# Side-chain changes in an antibody Fv against a STAS/SEC14 domain protein

The starting design was an antibody Fv modelled against a STAS/SEC14 domain-containing protein from Alteromonadaceae. All structures and effects described here came from computation, not experiment.

Target sequence: MVNKIPHGTYTLALQGQMVVCDYAGSFNLAGVEALIRDVLALTQHLPRWVLFQRPEPSAAVTFDAVEPMMNGYLAFQQAGCLAVAIVERSFFVHAGKPYRPAALTLEIRIKPDEDELLLWLQEQLHVK

Starting design: VH: EVTLKESGPALVKPTQTLTLTCTFSGFSLDTSDVGVGWIRQPPGKALEWLANIWKKDFKIYNPSLKNRLTISKDTSKNQVVLTMTNMDPVDTATYYCARLTGNTFDVWGQGTMVTVSS VL: DIQMTQSPSSLSASVGDRVTITCLASEDVIDYLAWYQQKPGKAPKLLIYAADTLESGVPSRFSGSGSGTDYTLTISSLQPEDFATYYCQQGANLLLTFGGGTKVEIK

Structure prediction before any mutation:
Amino acid sequence: MVNKIPHGTYTLALQGQMVVCDYAGSFNLAGVEALIRDVLALTQHLPRWVLFQRPEPSAAVTFDAVEPMMNGYLAFQQAGCLAVAIVERSFFVHAGKPYRPAALTLEIRIKPDEDELLLWLQEQLHVK
Amino acid sequence: EVTLKESGPALVKPTQTLTLTCTFSGFSLDTSDVGVGWIRQPPGKALEWLANIWKKDFKIYNPSLKNRLTISKDTSKNQVVLTMTNMDPVDTATYYCARLTGNTFDVWGQGTMVTVSS
Amino acid sequence: DIQMTQSPSSLSASVGDRVTITCLASEDVIDYLAWYQQKPGKAPKLLIYAADTLESGVPSRFSGSGSGTDYTLTISSLQPEDFATYYCQQGANLLLTFGGGTKVEIK
């Protein structure tokens, strides 16, 4: 159908128990799958962790990757992710809401204030 | 066989709200990954995408039309409804609904001409 | 917002000519690129999707190529029924945009 080369650019950094993901461009299905796989690999020895997503304004997703992206958060939850924060810097950060899996219980918080989100994620790490 | 047909007023006065209905058959908007979109074309001008809707009320709007658009569906009637507020003569166009498969419009309605005039 | 620039805006060609229409995207559209044909008074018709895949029932003289930001529609041997306006459309980021169109006139 469309090409299988991953699209979308990202960097991952692990700061203690927080994964920081800086990302840009439009992610196709292969790109979302690669990002999910890399986050899970980075956190495979962490029983508790949080995810901080910092998009550039260009960050987007193809339609066929929207539902797989939301299922990725369920995989993160099962792997010990406690919370996800997304800086509201791209038009597309809200795109996945209708496809949120019923089993996904972690909070995904989307706000423009990066410092507010950072403090919130630190709080989530200290809750039991 | 997949079909779509637009219905609504041919004439709208400036500032009024336009409501267009797309009645479709041959596919389901609840149980498949296809969507329905709206596209308009002013006379002699290019196509302009307006809005899309998919299953579970997943919706995307053209951001250049800021809060003027609302898209909704009634899957029991095989209908999609587009509402566009505060109509202006520059909104005069043929309005199409079309089935969205992947990220392309593979089946189109015949279109309906909407004139915005006092 | 990804802008699509089509060229030329119009062209004239003879039956049997090879016709090439280009579409330039302001960002990588990752092969989420479609081509449509529109005849006067009619709705558009999908010709090509995913940059290079022909829609069912479309004659093989139509082909799509390109990648990244640069895409091309080719008609290998223009026929009288190919008189139309052609549009490209990207779908890479949920916000669909069309090119400005290319009017093909038969000499």
């Amino acid at each position: 159908m469309v090409n299988k080369i991953p699209h979308g650019t990202y960097t991952l950094a692990l700061q203690g128990q927080m994964v920081v993901c800086d990302y840009a461009g439009s992610f196709n299905l292969a790109g979302v799958e690669a990002l999910i796989r890399d986050v899970l690999a980075l956190t495979q020895h962490l029983p508790r962790w949080v995810l901080f997503q910092r998009p550039e304004p260009s960050a987007a997703v193809t339609f066929d990757a929207v539902e797989p992206m939301m299922n990725g958060y369920l995989a993160f939850q099962q792997a010990g992710c406690l919370a996800v924060a997304i800086v509201e810097r791209s038009f597309f950060v809200h795109a996945g809401k209708p496809y949120r899996p019923a089993a996904l219980t972690l909070e995904i918080r989307i706000k423009p204030d990066e410092d507010e989100l950072l403090l919130w994620l630190q709080e989530q790490l200290h809750v039991k | 066989e997949v079909t779509l047909k637009e219905s609504g007023p041919a004439l709208v006065k400036p500032t009024q709200t336009l409501t267009l209905t797309c009645t479709f058959s041959g596919f389901s908007l609840d149980t498949s990954d296809v969507g329905v979109g709206w596209i308009r074309q002013p006379p002699g001008k290019a196509l302009e995408w307006l809005a899309n809707i998919w299953k579970k009320d997943f919706k995307i709007y053209n951001p250049s039309l800021k809060n003027r658009l609302t898209i909704s569906k009634d899957t029991s009637k095989n209908q999609v409804v587009l509402t566009m507020t505060n109509m202006d003569p520059v909104d005069t166009a043929t309005y199409y609904c079309a089935r969205l498969t992947g990220n392309t419009f593979d089946v189109w309605g015949q279109g309906t001409m909407v004139t915005v005039s006092s | 917002d990804i802008q699509m620039t089509q060229s030329p805006s119009s062209l004239s060609a003879s039956v049997g000519d090879r016709v090439t229409i280009t579409c330039l995207a302001s960002e990588d559209v990752i092969d989420y690129l479609a081509w449509y044909q529109q005849k006067p008074g009619k709705a558009p018709k999908l010709l090509i999707y995913a940059a290079d895949t022909l829609e069912s029932g479309v004659p093989s003289r139509f082909s799509g190529s390109g990648s990244g930001t640069d895409y091309t529609l080719t008609i290998s041997s223009l026929q009288p029924e190919d008189f139309a306006t052609y549009y490209c459309q990207q779908g890479a980021n949920l916000l669909l945009t069309f090119g400005g169109g290319t009017k093909v006139e038969i000499k």

Binder residues carry H: for the heavy chain or L: for the light chain, and unprefixed residues belong to the target. Numbering is sequential along each chain and follows no antibody scheme.

In the starting model, CDR-H2 set H:Trp54 against target Phe63 and H:Phe58 among Phe63, Val66, Ala95, Pro98 and Tyr99. H:Lys55 formed a salt bridge with Glu67 and, like H:Lys56, leaned on Tyr99. In CDR-L3, L:Asn93, L:Leu94 and L:Leu95 together covered Phe63, Phe91 and Phe92, while L:Ala92 made a backbone hydrogen bond to Ser26. CDR-L1 reached the target's N-terminal segment, Thr62 and Asp64.

Each candidate was built from and compared with the parent, meaning the best design up to that point.

## L:Leu94→Val and L:Leu95→Ile

The pair L:Leu94→Val and L:Leu95→Ile was predicted to underperform the parent by a wide margin. L:Leu94 had rested against target Phe63 and Phe92, and L:Leu95 against Phe91 and Phe92, but the candidate could not be placed reliably. Both replacements are hydrophobic but branch closer to the backbone, which may have spoiled the fit against these rings. Neither could be blamed individually.

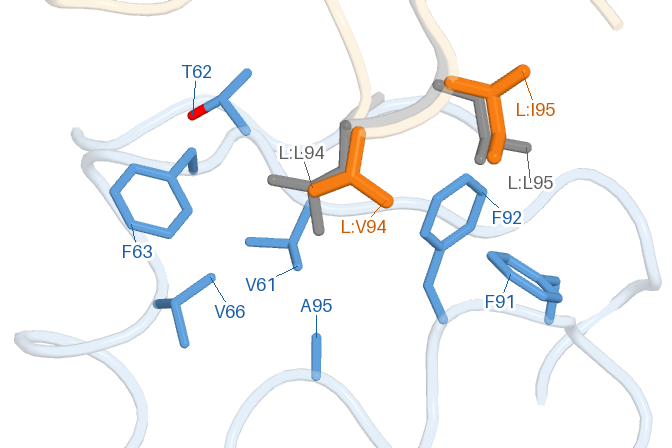
L:Leu94→Val and L:Leu95→Ile near target Phe63, Phe91 and Phe92, with old side chains in gray, new ones in orange and target residues in blue. In every panel, a dashed line is a polar contact in that particular model; a bond that most other predictions lack is treated as absent in the text.

## L:Asn93→Phe

For the L:Asn93→Phe variant, predicted affinity declined steeply. The asparagine had touched target Phe92, whereas the candidate had no dependable binding position. An aromatic neighbour does not guarantee room for another ring, and phenylalanine may have been too bulky or too nonpolar to replace a small amide.

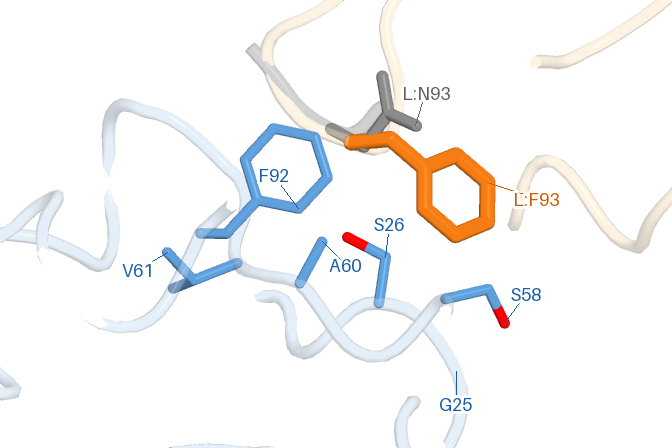
L:Asn93→Phe with target Ser26, Ala60, Val61 and Phe92.

## L:Ile30→Tyr and L:Asn93→Ile

Introducing L:Ile30→Tyr and L:Asn93→Ile was predicted to lower binding greatly. The original residues had met target His7 and Phe92 respectively, and the new complex was too uncertain for contacts to be assigned. Losing the polar amide at L:93 was a plausible cause, although the larger ring at L:30 could also have contributed.

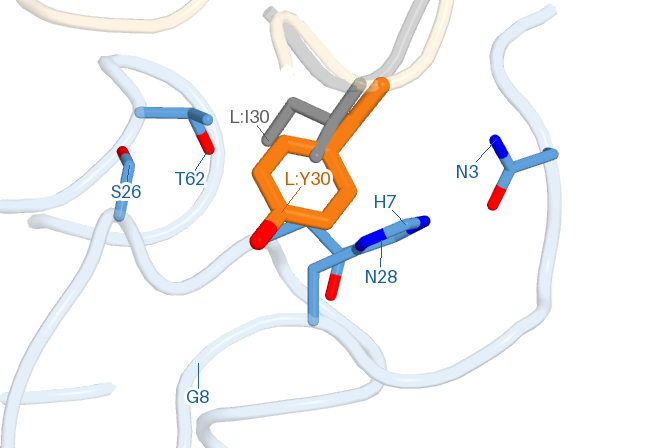
L:Ile30→Tyr, overlaid on the parent's pose, near target His7, Ser26 and Asn28.

## L:Asn93→Glu

Against the parent, L:Asn93→Glu was predicted to underperform. No trustworthy model showed whether glutamate kept the contact with target Phe92. The loss was milder than with phenylalanine, suggesting that polarity was better tolerated here, though extra length or negative charge still seemed to carry a cost.

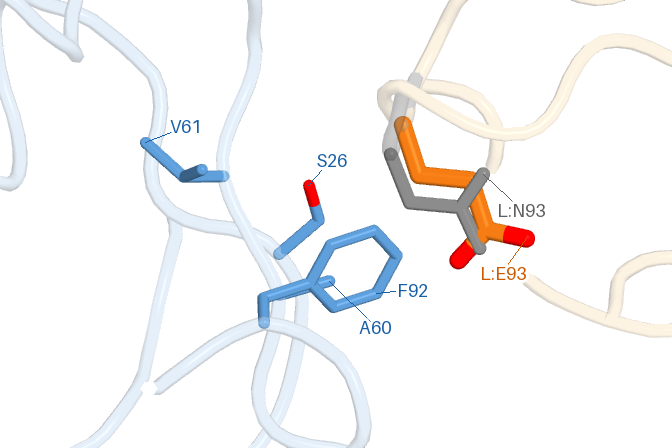
L:Asn93→Glu beside target Ser26, Ala60, Val61 and Phe92.

## H:Tyr61→Phe

For the H:Tyr61→Phe variant, computed affinity held roughly steady. Neither ring made lasting contact with the target, so removing the hydroxyl from this CDR-H2 position probably mattered little to the interface. The starting design remained the parent.

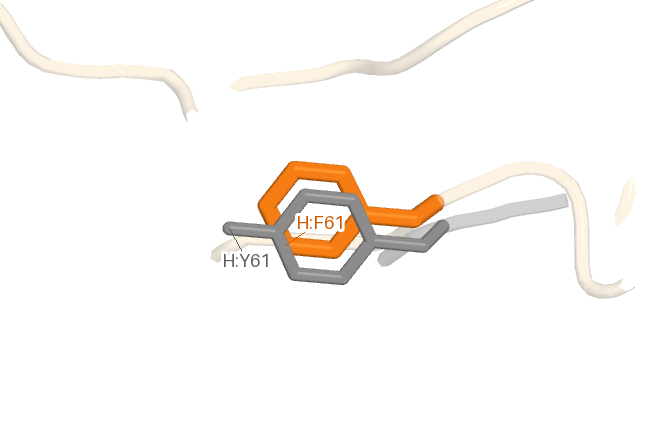
H:Tyr61→Phe, with no target residue near enough to draw.

## H:Trp54→Tyr

Introducing H:Trp54→Tyr was predicted to raise binding. Both residues lay against target Phe63, so the contacts alone did not explain the gain. Tyrosine retains an aromatic face with less bulk and may have fitted more comfortably beside that ring. This candidate became the parent.

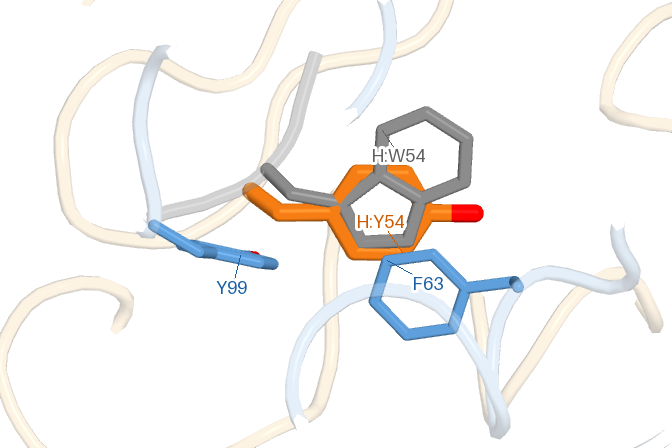
H:Trp54→Tyr next to target Phe63 and Tyr99.

## L:Leu95→Pro

The change L:Leu95→Pro was predicted to fall far short of the parent. Leucine had covered target Phe91 and Phe92, and with proline no reliable arrangement emerged. Proline has less reach and restricts the backbone, so it may have both uncovered the rings and reshaped CDR-L3.

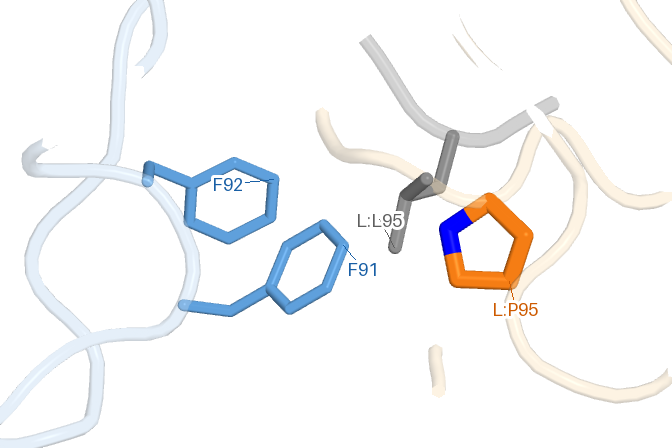
L:Leu95→Pro, superimposed on the parent's pose, with target Phe91 and Phe92.

## H:Asn103→Arg

For the H:Asn103→Arg variant, modelled affinity dropped sharply. This CDR-H3 asparagine had only grazed target Phe63, yet the arginine candidate could not be positioned with confidence. A light contact need not mean spare room, and a long, charged side chain was probably hard to accommodate beside a hydrophobic ring.

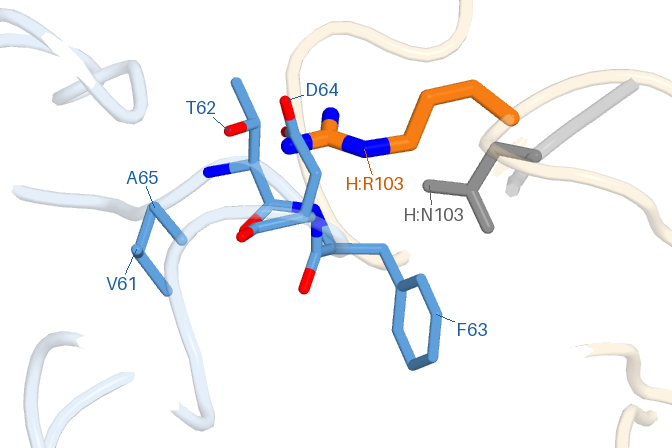
H:Asn103→Arg, placed on the parent's pose, near target Thr62, Phe63 and Asp64.

## L:Tyr32→His and L:Asn93→Tyr

Introducing L:Tyr32→His and L:Asn93→Tyr was expected to weaken binding severely. In the parent, L:Tyr32 touched target Thr62 and hydrogen-bonded to Asp64, while L:Asn93 met Phe92. The candidate's contacts remained uncertain. The result was consistent with poor tolerance of a ring at L:93, but the histidine's share could not be separated out.

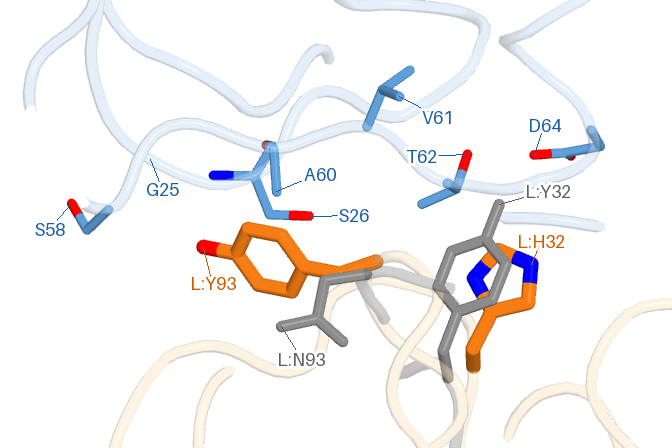
L:Tyr32→His and L:Asn93→Tyr with target Ser26, Ala60, Thr62 and Asp64.

## H:Tyr54→Val

Compared with the parent, H:Tyr54→Val was predicted to underperform. Valine still reached target Phe63, and L:Tyr32 gained a contact with Asn28, so no lost contact accounted for the decline. Tyrosine had now ranked above both tryptophan and valine, which suggested a preference for a medium-sized aromatic side chain. It stayed in the parent.

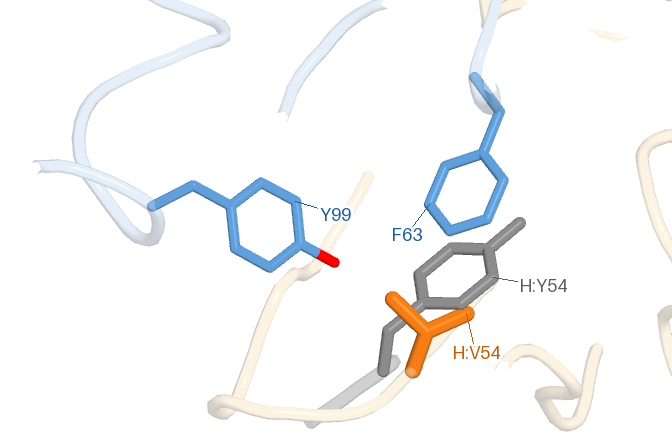
H:Tyr54→Val beside target Phe63 and Tyr99.

## H:Ser32→Lys

For the H:Ser32→Lys variant, predicted affinity improved. Neither residue held a stable contact with the target, but the interface shifted elsewhere. Target Phe63 gained contacts with H:Asn103 and L:Tyr32 and lost those with H:Tyr54 and H:Phe58, while L:Asp28 formed a hydrogen bond to His7.

These shifts did not establish a cause. One possibility was electrostatic: in the starting model, neighbouring H:Asp33 sat near target Glu67, and an added positive charge could have eased their repulsion. The change was carried forward.

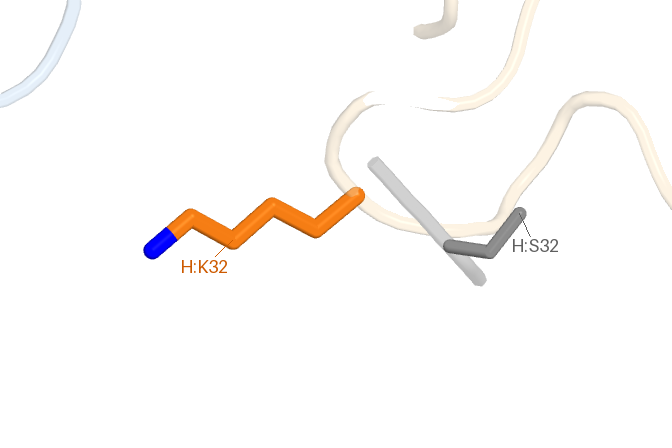
H:Ser32→Lys, with no target residue close enough to be shown.

## H:Lys55→Arg and L:Tyr32→Glu

Introducing H:Lys55→Arg and L:Tyr32→Glu was predicted to strengthen binding. Arginine kept the salt bridge with target Glu67 and the contact with Tyr99, and added a backbone hydrogen bond to Tyr99. Its broad guanidinium group can serve several acceptors at once, which may have suited this site.

L:Tyr32 had touched target Val2, Thr62, Phe63 and Asp64, with hydrogen bonds to Thr62 and Asp64. Glutamate merely rested against Thr62. Elsewhere, H:Tyr54 and H:Phe58 regained Phe63 and L:Ile30 reached Ser26, while H:Asn103 lost Phe63, L:Leu94 lost Val66 and L:Asp28 lost its bond to His7. Neither change was tested alone, so the credit belonged to the pair, and both entered the parent.

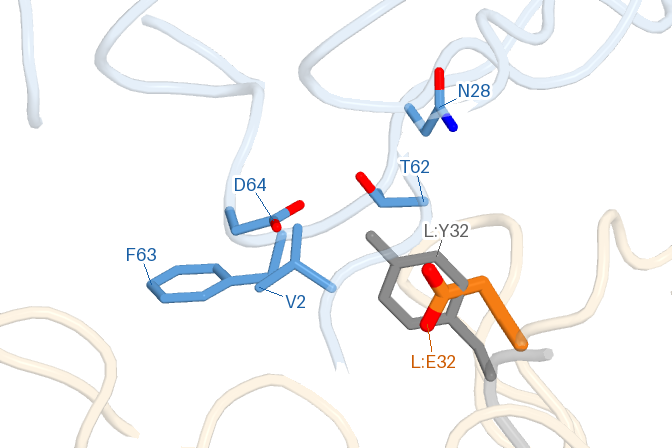
L:Tyr32→Glu among target Val2, Asn28, Thr62, Phe63 and Asp64.

## H:Tyr54→Trp and L:Asn93→Phe

The combination of H:Tyr54→Trp and L:Asn93→Phe was predicted to trail the parent by a large margin. Tryptophan kept the contact with target Phe63, but L:Phe93 lay against Ser26 and Ala60 instead of meeting Phe92 as asparagine had. The ring may have lacked room in the amide's place. Each new residue had ranked lower in an earlier single comparison, so both may have contributed.

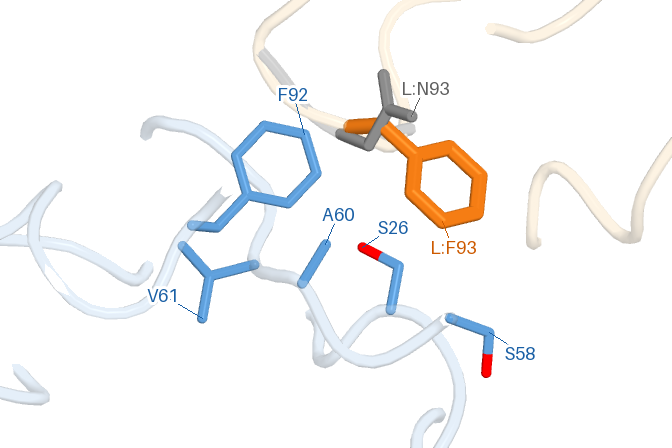
L:Asn93→Phe near target Ser26, Ser58, Ala60 and Phe92.

## H:Lys56→Ile and L:Leu94→Met

For the variant with H:Lys56→Ile and L:Leu94→Met, computed affinity declined greatly. Isoleucine kept the contact with target Tyr99 and added Pro98, and methionine kept Phe63 and Phe92 and added Val66. However, H:Arg55 lost both its hydrogen bond and its packing with Tyr99, and H:Phe58 lost Val66. The new side chains may have gained contacts at the expense of better-placed neighbours, though their separate effects were unknown. Neither was kept.

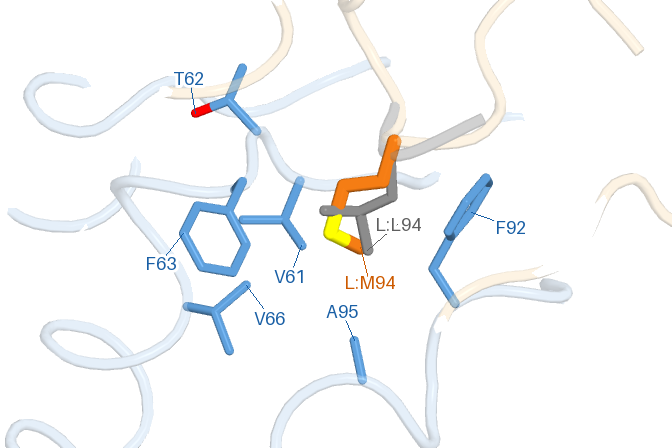
L:Leu94→Met with target Phe63, Val66, Phe92 and Ala95.

## The best design

The best design carried H:Ser32→Lys, H:Trp54→Tyr, H:Lys55→Arg and L:Tyr32→Glu. It was predicted to bind far better than the start, and its interface was modelled with confidence.

Final design: VH: EVTLKESGPALVKPTQTLTLTCTFSGFSLDTKDVGVGWIRQPPGKALEWLANIYRKDFKIYNPSLKNRLTISKDTSKNQVVLTMTNMDPVDTATYYCARLTGNTFDVWGQGTMVTVSS VL: DIQMTQSPSSLSASVGDRVTITCLASEDVIDELAWYQQKPGKAPKLLIYAADTLESGVPSRFSGSGSGTDYTLTISSLQPEDFATYYCQQGANLLLTFGGGTKVEIK

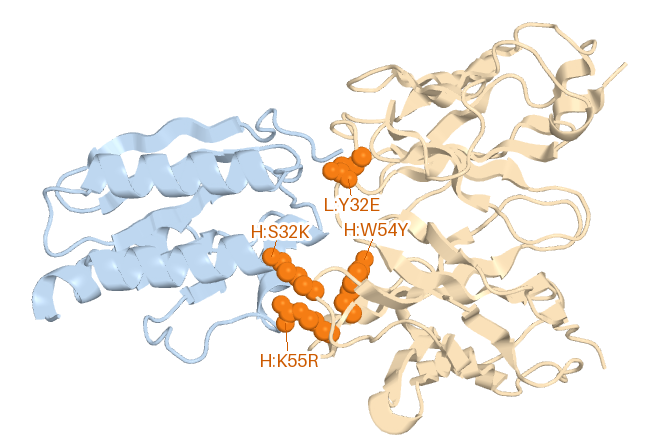
The whole final complex, with the target in pale blue, the binder in pale orange and side chains that differ from the start as orange spheres.

## What this target wanted from a binder

The predictions favored covering the target's aromatic residues Phe63, Phe91, Phe92 and Tyr99 with CDR-H2 and CDR-L3. On the heavy chain, tyrosine was the best residue tried at H:54, and H:Phe58, which was never varied, spanned Phe63, Val66, Pro98 and Tyr99. Arginine at H:55 linked Glu67 to Tyr99, with H:Lys56 alongside, and was favored as a pair with glutamate at L:32. Lysine at H:32 helped without a steady contact of its own.

On the light chain, the predictions favored the small, polar asparagine at L:93 and leucines at L:94 and L:95, although L:94 was only varied together with other positions. L:Ile30 and the backbone hydrogen bond from L:Ala92 completed the contact around target Ser26.

The models argued against larger, hydrophobic or acidic residues at L:93, proline at L:95, β-branched replacements for both leucines, and arginine at H:103. They also suggested that extra hydrophobic contacts were a poor trade when existing interactions with target Tyr99 and Val66 were lost.